Interviewer: What chemical problem does this site on the bacterial universal stress protein pose?

Designer: It mixes exposed leucines, a valine and aromatic rings with threonines and charged residues, many of them in loops. A binder has to cover the greasy parts while leaving the polar groups with partners or access to water.

Interviewer: The target sequence is: MVAFKEIVMPTDFSEHSLRAVDYGVEIAEKFSSHLTLIYVIEPLLQAADLTWTTVDFEELNKAHKQTAEKQLAQIVDERVSKETPCDTAVLFGKPFVEILKFAKEENADLIVMATHGRGAISHLLMGSTAEKVVRKASCPVLTVKHPKQIFAMP

The starting design, a 65-residue minibinder, is: GPYFADPEAYKDETPDEYRQALMRFLIPLIRFMANKIENGDVSGKKKEQYTSNIAEAKRRYKELQ

Co-folded model of the target and the binder:
Amino acid sequence: MVAFKEIVMPTDFSEHSLRAVDYGVEIAEKFSSHLTLIYVIEPLLQAADLTWTTVDFEELNKAHKQTAEKQLAQIVDERVSKETPCDTAVLFGKPFVEILKFAKEENADLIVMATHGRGAISHLLMGSTAEKVVRKASCPVLTVKHPKQIFAMP
Amino acid sequence: GPYFADPEAYKDETPDEYRQALMRFLIPLIRFMANKIENGDVSGKKKEQYTSNIAEAKRRYKELQ
Repeated sequence: MVAFKEIVMPTDFSEHSLRAVDYGVEIAEKFSSHLTLIYVIEPLLQAADLTWTTVDFEELNKAHKQTAEKQLAQIVDERVSKETPCDTAVLFGKPFVEILKFAKEENADLIVMATHGRGAISHLLMGSTAEKVVRKASCPVLTVKHPKQIFAMP
Repeated sequence: GPYFADPEAYKDETPDEYRQALMRFLIPLIRFMANKIENGDVSGKKKEQYTSNIAEAKRRYKELQ
């Protein structure tokens, strides 16, 4: 018998990812699951891209984490019923790597995520993060398509 | 944790994937500086530096699109 005890839901706060959260919440309510909603802060890729700024990056990352924590809490308040246990986590690193690492560490039974991230427009069936999570996850992955995404195939 | 990427984690990144990651990084950078100005946490020369940095970040973001 399939059981969904632990559901991990990555989000980047886009409308598309929030729709995926709604699907995960619906599943959790029907299966009495524990939810964890996660956000991954991407690091700066190269110092050379930022020679023009004087920003303290440690302070930036702290502020970014605090903002993300508030946004995750707001999503929980607005979209998750009081009866469904839900935790949040802010991770730091490459999104698909951190998603897979977190899901394994938490013994996730299901990952629910959007097919595409913020700002992605592509002829591909799914964005690079979702594709890599689907390929490499050790548990089932439910991918949620954008409502306006049209896929015509026999 | 570190604010710079682990090179090993990004060794297989395509140029397009790198471009999109940089675009995603510029958003919280702009937000951070704008919040510091709005909240009065910076003034004088620092405020001028952040105003200039915001303009540059927006220009780079548009170039990457």

How do they fit together?

Designer: The binder's opening loop runs along target L44, helix 1 covers the hydrophobic patch around target V55 and L60, and helix 2 lies beside target W52. All structures and effects here are computed, not measured. Each step is compared with the best design so far, the parent sequence.

Interviewer: Start with F32->L, in helix 1.

Designer: The predicted effect is negative. The phenylalanine spans target V55, E59, L60 and A63, whereas leucine reaches only L60. The patch seems too broad for the smaller side chain, so F32 stays.

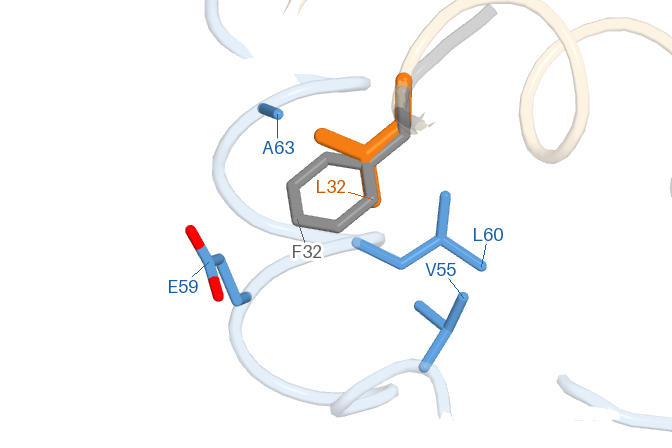
F32->L beside target V55, E59, L60 and A63, with the old side chain gray, the new one orange and target residues blue. Here and below, any dashes link polar atoms that lie close in one sampled model; some don't hold up in repeat predictions, and the text doesn't count them.

Interviewer: What about Y50->F, in helix 2?

Designer: It ranks about the same. Either ring rests against target V55, which suggests the hydroxyl adds little. Like any mutation that makes no difference, it is not carried forward.

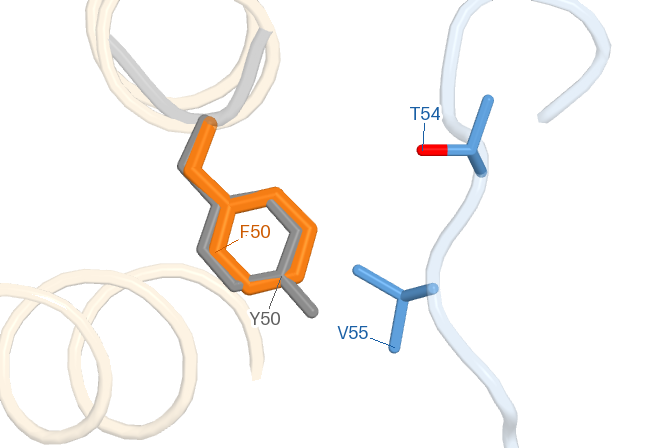
Y50->F with target T54 and V55.

Interviewer: And L22->I, back in helix 1?

Designer: The modelled interface is no better or worse. Isoleucine trades leucine's contact with target D49 for L45 and A48, while binder Y18 loses its hydrogen bond to D49. Gains and losses may cancel.

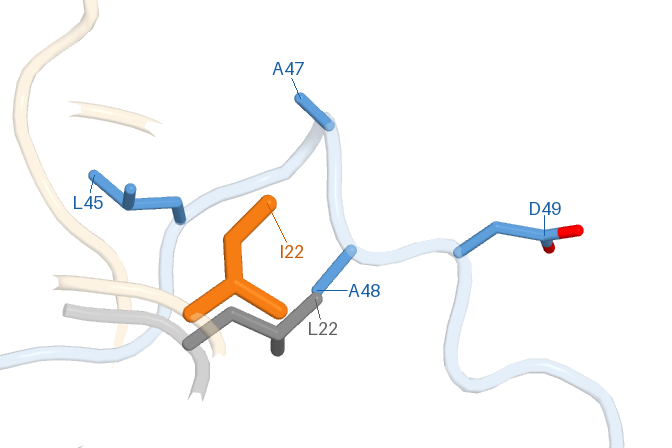
L22->I with target L45, A47, A48 and D49.

Interviewer: How does L22->M compare?

Designer: Again the predicted effect is neutral. Methionine lies against target D49 just as leucine does, so its flexible chain apparently finds nothing new.

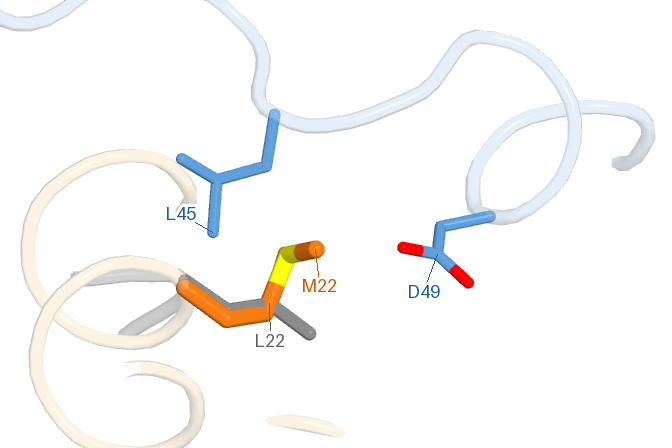
L22->M with target L45 and D49.

Interviewer: What happens with E56->D/R60->Q, both in helix 2?

Designer: The ranking holds steady. Aspartate keeps glutamate's contact with target W52. Glutamine replaces arginine's packing on that ring with hydrogen bonds to W52 and the backbone of target D49, but binder N53 lets go of target T53. The pair brings no net gain.

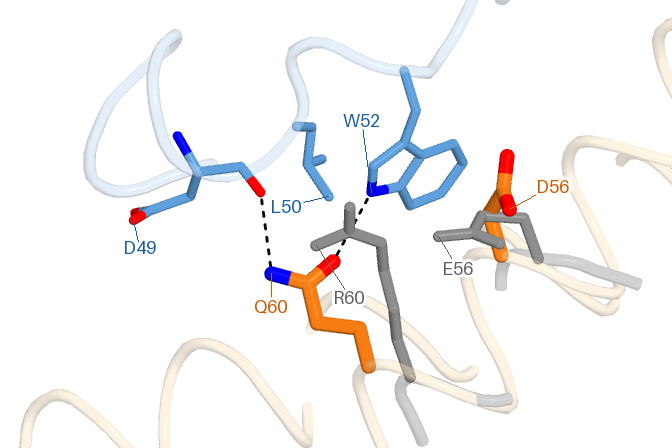
E56->D/R60->Q with target D49, L50 and W52.

Interviewer: What does F25->M do in helix 1?

Designer: Predicted binding is essentially unchanged. The ring touches target L44, L50, F57 and L60. Methionine keeps the first two and adds A48, while binder F4 picks up target F57, perhaps compensating.

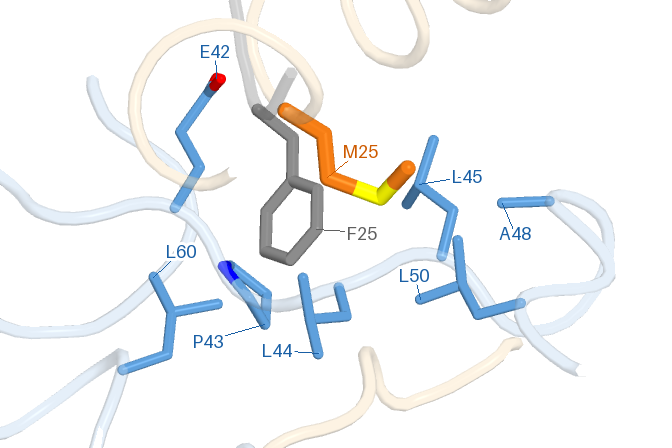
F25->M with target L44, L45, A48, L50 and L60.

Interviewer: Take E13->V/R24->W, in the opening loop and helix 1.

Designer: Together they rank level with the parent sequence. Binder E13 and R24 give up salt bridges to target K94 and E42, respectively. Valine only grazes target L45, and tryptophan leans on target R118. Either those bridges matter little or the new packing offsets them.

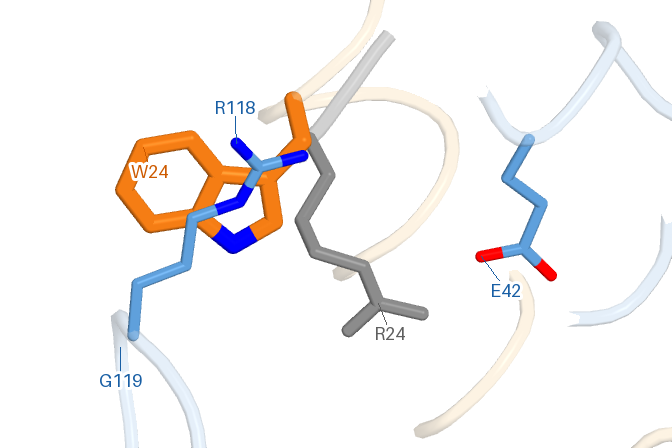
R24->W with target E42, R118 and G119.

Interviewer: And F32->H/A57->P, one in each helix?

Designer: The modelled interface deteriorates sharply. The prediction no longer places the binder reliably, so there are no new contacts to read. Histidine puts a polar ring where phenylalanine covers target V55 and L60, and proline may break helix 2 where alanine meets target W52. Either or both could be responsible.

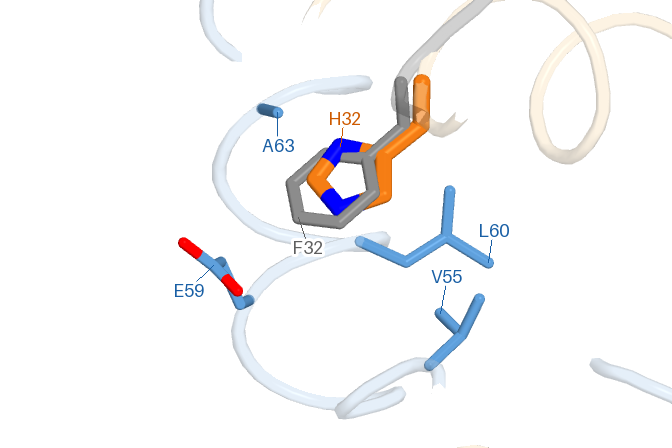
F32->H with target V55, E59, L60 and A63.

Interviewer: How about N53->E, in helix 2?

Designer: This is predicted to strengthen binding. Asparagine packs against and hydrogen-bonds to target T53. Glutamate keeps that and extends to target T54, bonding to both its side chain and its backbone, and binder Q49 also settles against T54. The extra reach probably lets it accept more hydrogen bonds from this loop. E53 joins the parent sequence.

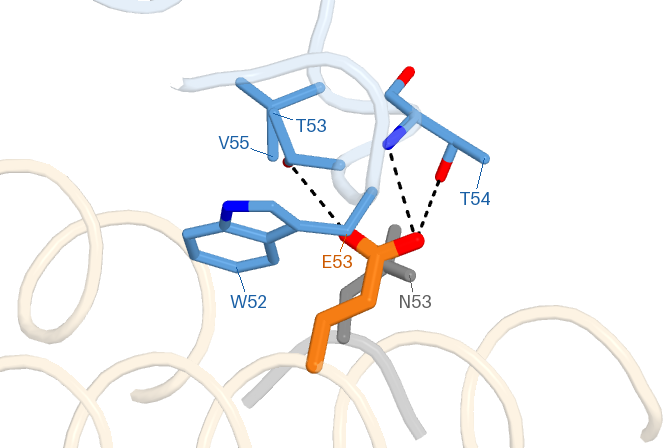
N53->E with target W52, T53, T54 and V55.

Interviewer: What follows from E17->Q, in helix 1?

Designer: The ranking hardly moves. The salt bridge to target K132 gives way to glancing contact with it and target S128, so that charge pair seems dispensable.

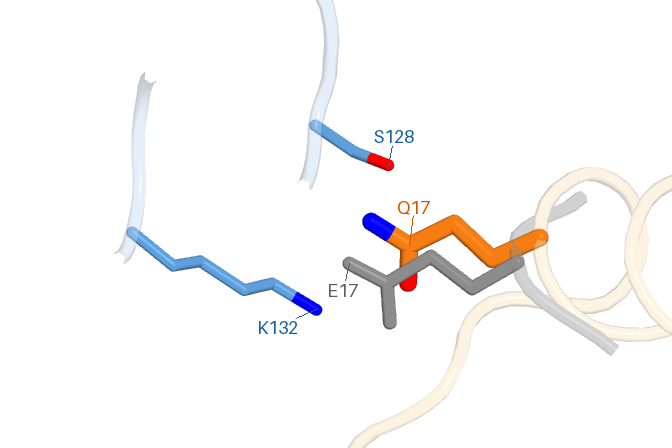
E17->Q with target S128 and K132.

Interviewer: What if the charge is reversed with E53->K?

Designer: The predicted effect is strongly negative. The hydrogen bonds to target T53 and T54 vanish, and lysine turns to target W52 and the backbone of T51. Its amine can donate hydrogen bonds but cannot accept them, which likely makes it a poor substitute. E53 stays.

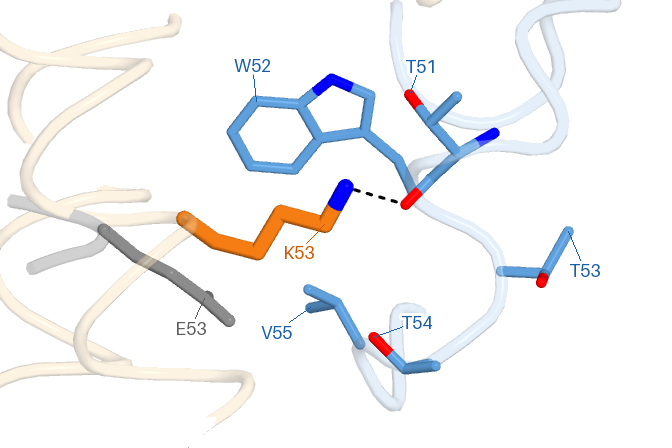
E53->K with target T51, W52, T53, T54 and V55.

Interviewer: What about A21->R/P28->I, both in helix 1?

Designer: The modelled interface improves. Arginine retains alanine's contact with target L45 and reaches E42, an acidic neighbor suited to its charge. Isoleucine retains proline's contact with target H64 and adds L60, and removing proline may also steady the helix. This step cannot divide the credit, and both mutations enter the parent sequence.

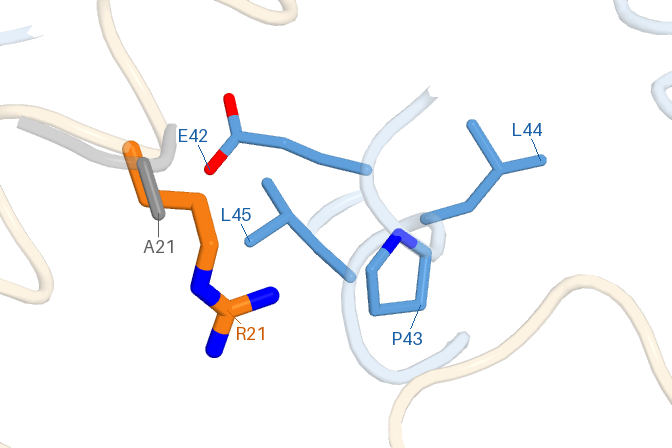
A21->R with target E42, P43, L44 and L45.

Interviewer: How does E17->Q fare in this new background?

Designer: Once more, the predicted effect is negligible. Glutamate now only brushes target K132, and glutamine has no lasting partner, so the position looks peripheral.

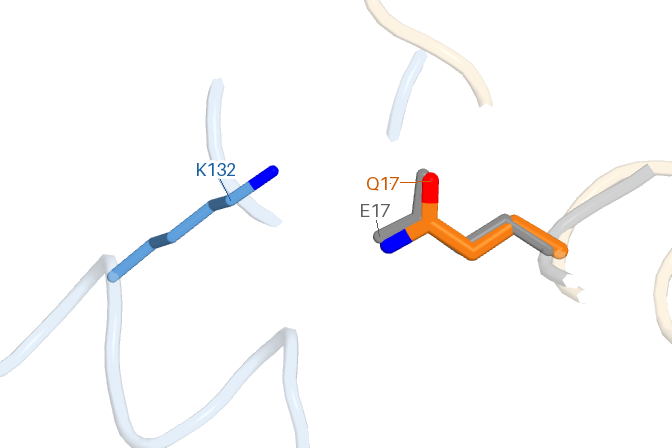
E17->Q with target K132.

Interviewer: And E53->R?

Designer: That ranks worse. Arginine still touches target T53 but loses glutamate's hydrogen bonds to it and T54. Binder Q49 and Y50 also come away from target T54 and V55. Like lysine, arginine is long but only a donor, so length alone seems insufficient.

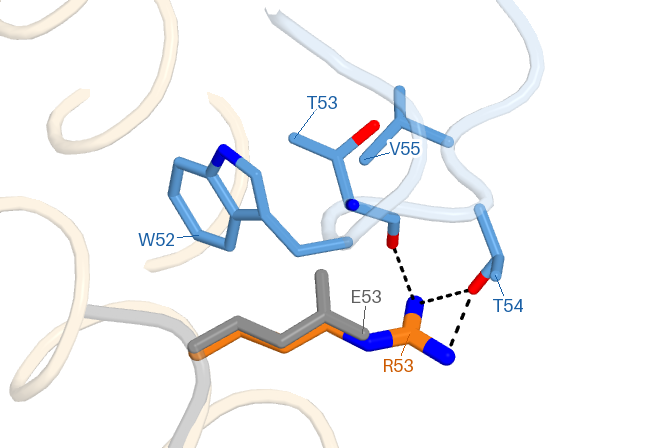
E53->R with target W52, T53, T54 and V55.

Interviewer: What does L22->Y do?

Designer: Here the predicted effect is positive. In this parent sequence leucine touches only target L45, while tyrosine spans L45 and D49. Binder Y18 and R21 also gain hydrogen bonds to the target backbone, at Q46 and P43 respectively. A broad ring with a polar tip may suit this mixed surface better than the aliphatic chains, though isoleucine and methionine appear only in an earlier background. Y22 is carried forward.

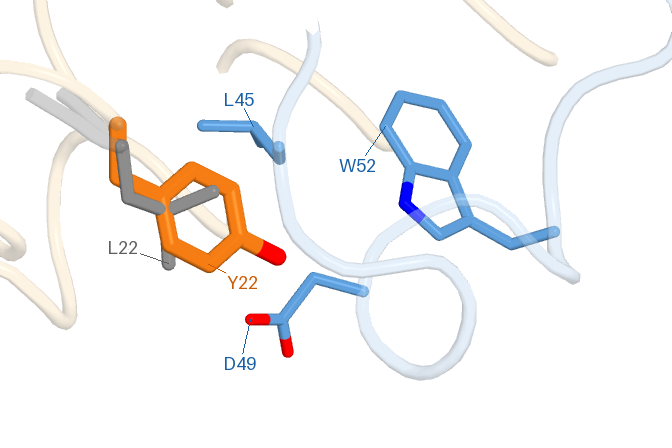
L22->Y with target L45, D49 and W52.

Interviewer: How about E13->D, in the opening loop?

Designer: It is predicted to weaken binding. Glutamate has no stable target contact by now, and aspartate forms a salt bridge with target K94. However, binder R21 loses its hydrogen bonds to the backbone of target P43 and L44, and Y22 leaves target D49. The bridge may come at the cost of a better fit nearby, and E13 stays.

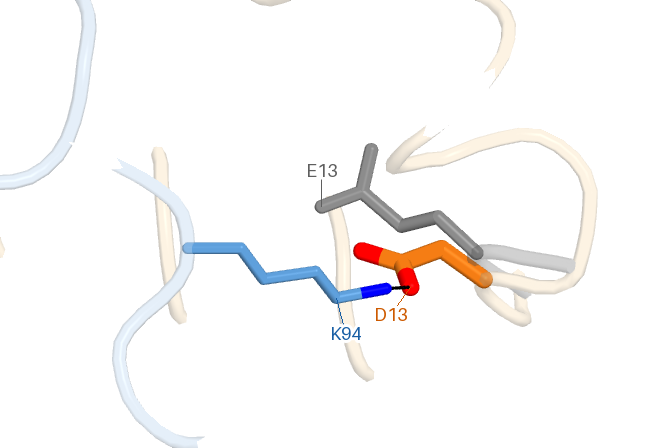
E13->D with target K94.

Interviewer: And Q49->F, in helix 2?

Designer: The modelled interface deteriorates. Glutamine rests on target T54, but phenylalanine finds no consistent partner, and binder Y50 loses target V55. A bulky nonpolar ring seems ill suited to this polar edge, so Q49 remains.

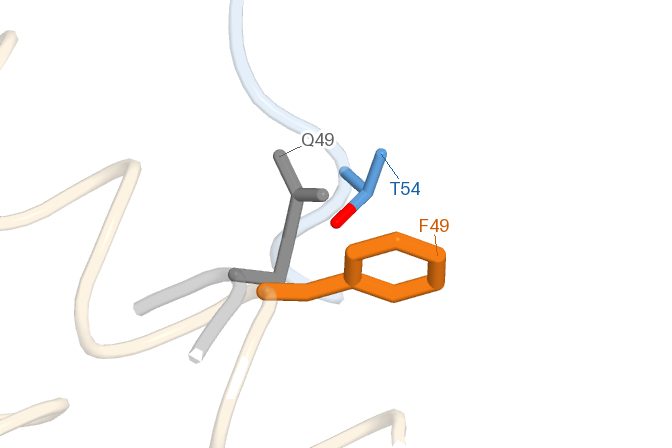
Q49->F with target T54.

Interviewer: What about E53->Q?

Designer: It ranks alongside the parent sequence. Glutamine preserves the hydrogen bonds to target T53 and T54, although packing on T54 is lost. Since asparagine is shorter, and lysine and arginine lack an acceptor, I infer that reach and an accepting oxygen matter more than negative charge. E53 is retained.

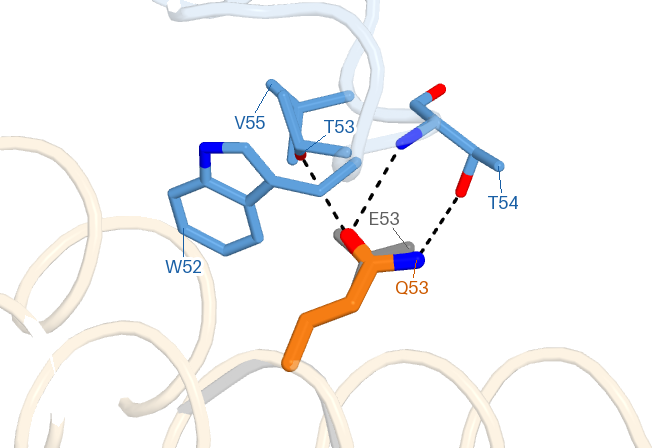
E53->Q with target W52, T53, T54 and V55.

Interviewer: Which design comes out best overall?

Designer: The one carrying A21->R/L22->Y/P28->I/N53->E. It ranks far better than the start, and its interface is predicted with confidence.

Its sequence is: GPYFADPEAYKDETPDEYRQRYMRFLIILIRFMANKIENGDVSGKKKEQYTSEIAEAKRRYKELQ

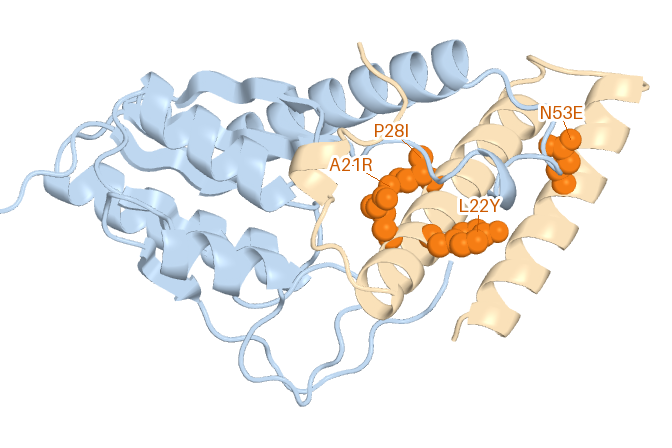
The final complex, with the target pale blue, the binder pale orange and the side chains that differ from the start as orange spheres.

Interviewer: So what does this target want from a binder?

Designer: The predictions favor a hydrophobic face on helix 1, with binder F25, L29 and F32 covering the patch around target L44, V55 and L60. Position 32 does better with phenylalanine than leucine, while 25 tolerates methionine. They also favor tyrosine at binder 22, across target L45 and D49, and the pairing of arginine at 21 with isoleucine at 28. On helix 2, position 53 prefers a long hydrogen-bond acceptor, glutamate or glutamine, facing target T53 and T54.

The predictions argue against a positive charge at binder 53, phenylalanine at 49, aspartate at 13, and histidine at 32 combined with proline at 57. Peripheral salt bridges appear to offer little compared with close packing and well-placed hydrogen bonds to the target's loop.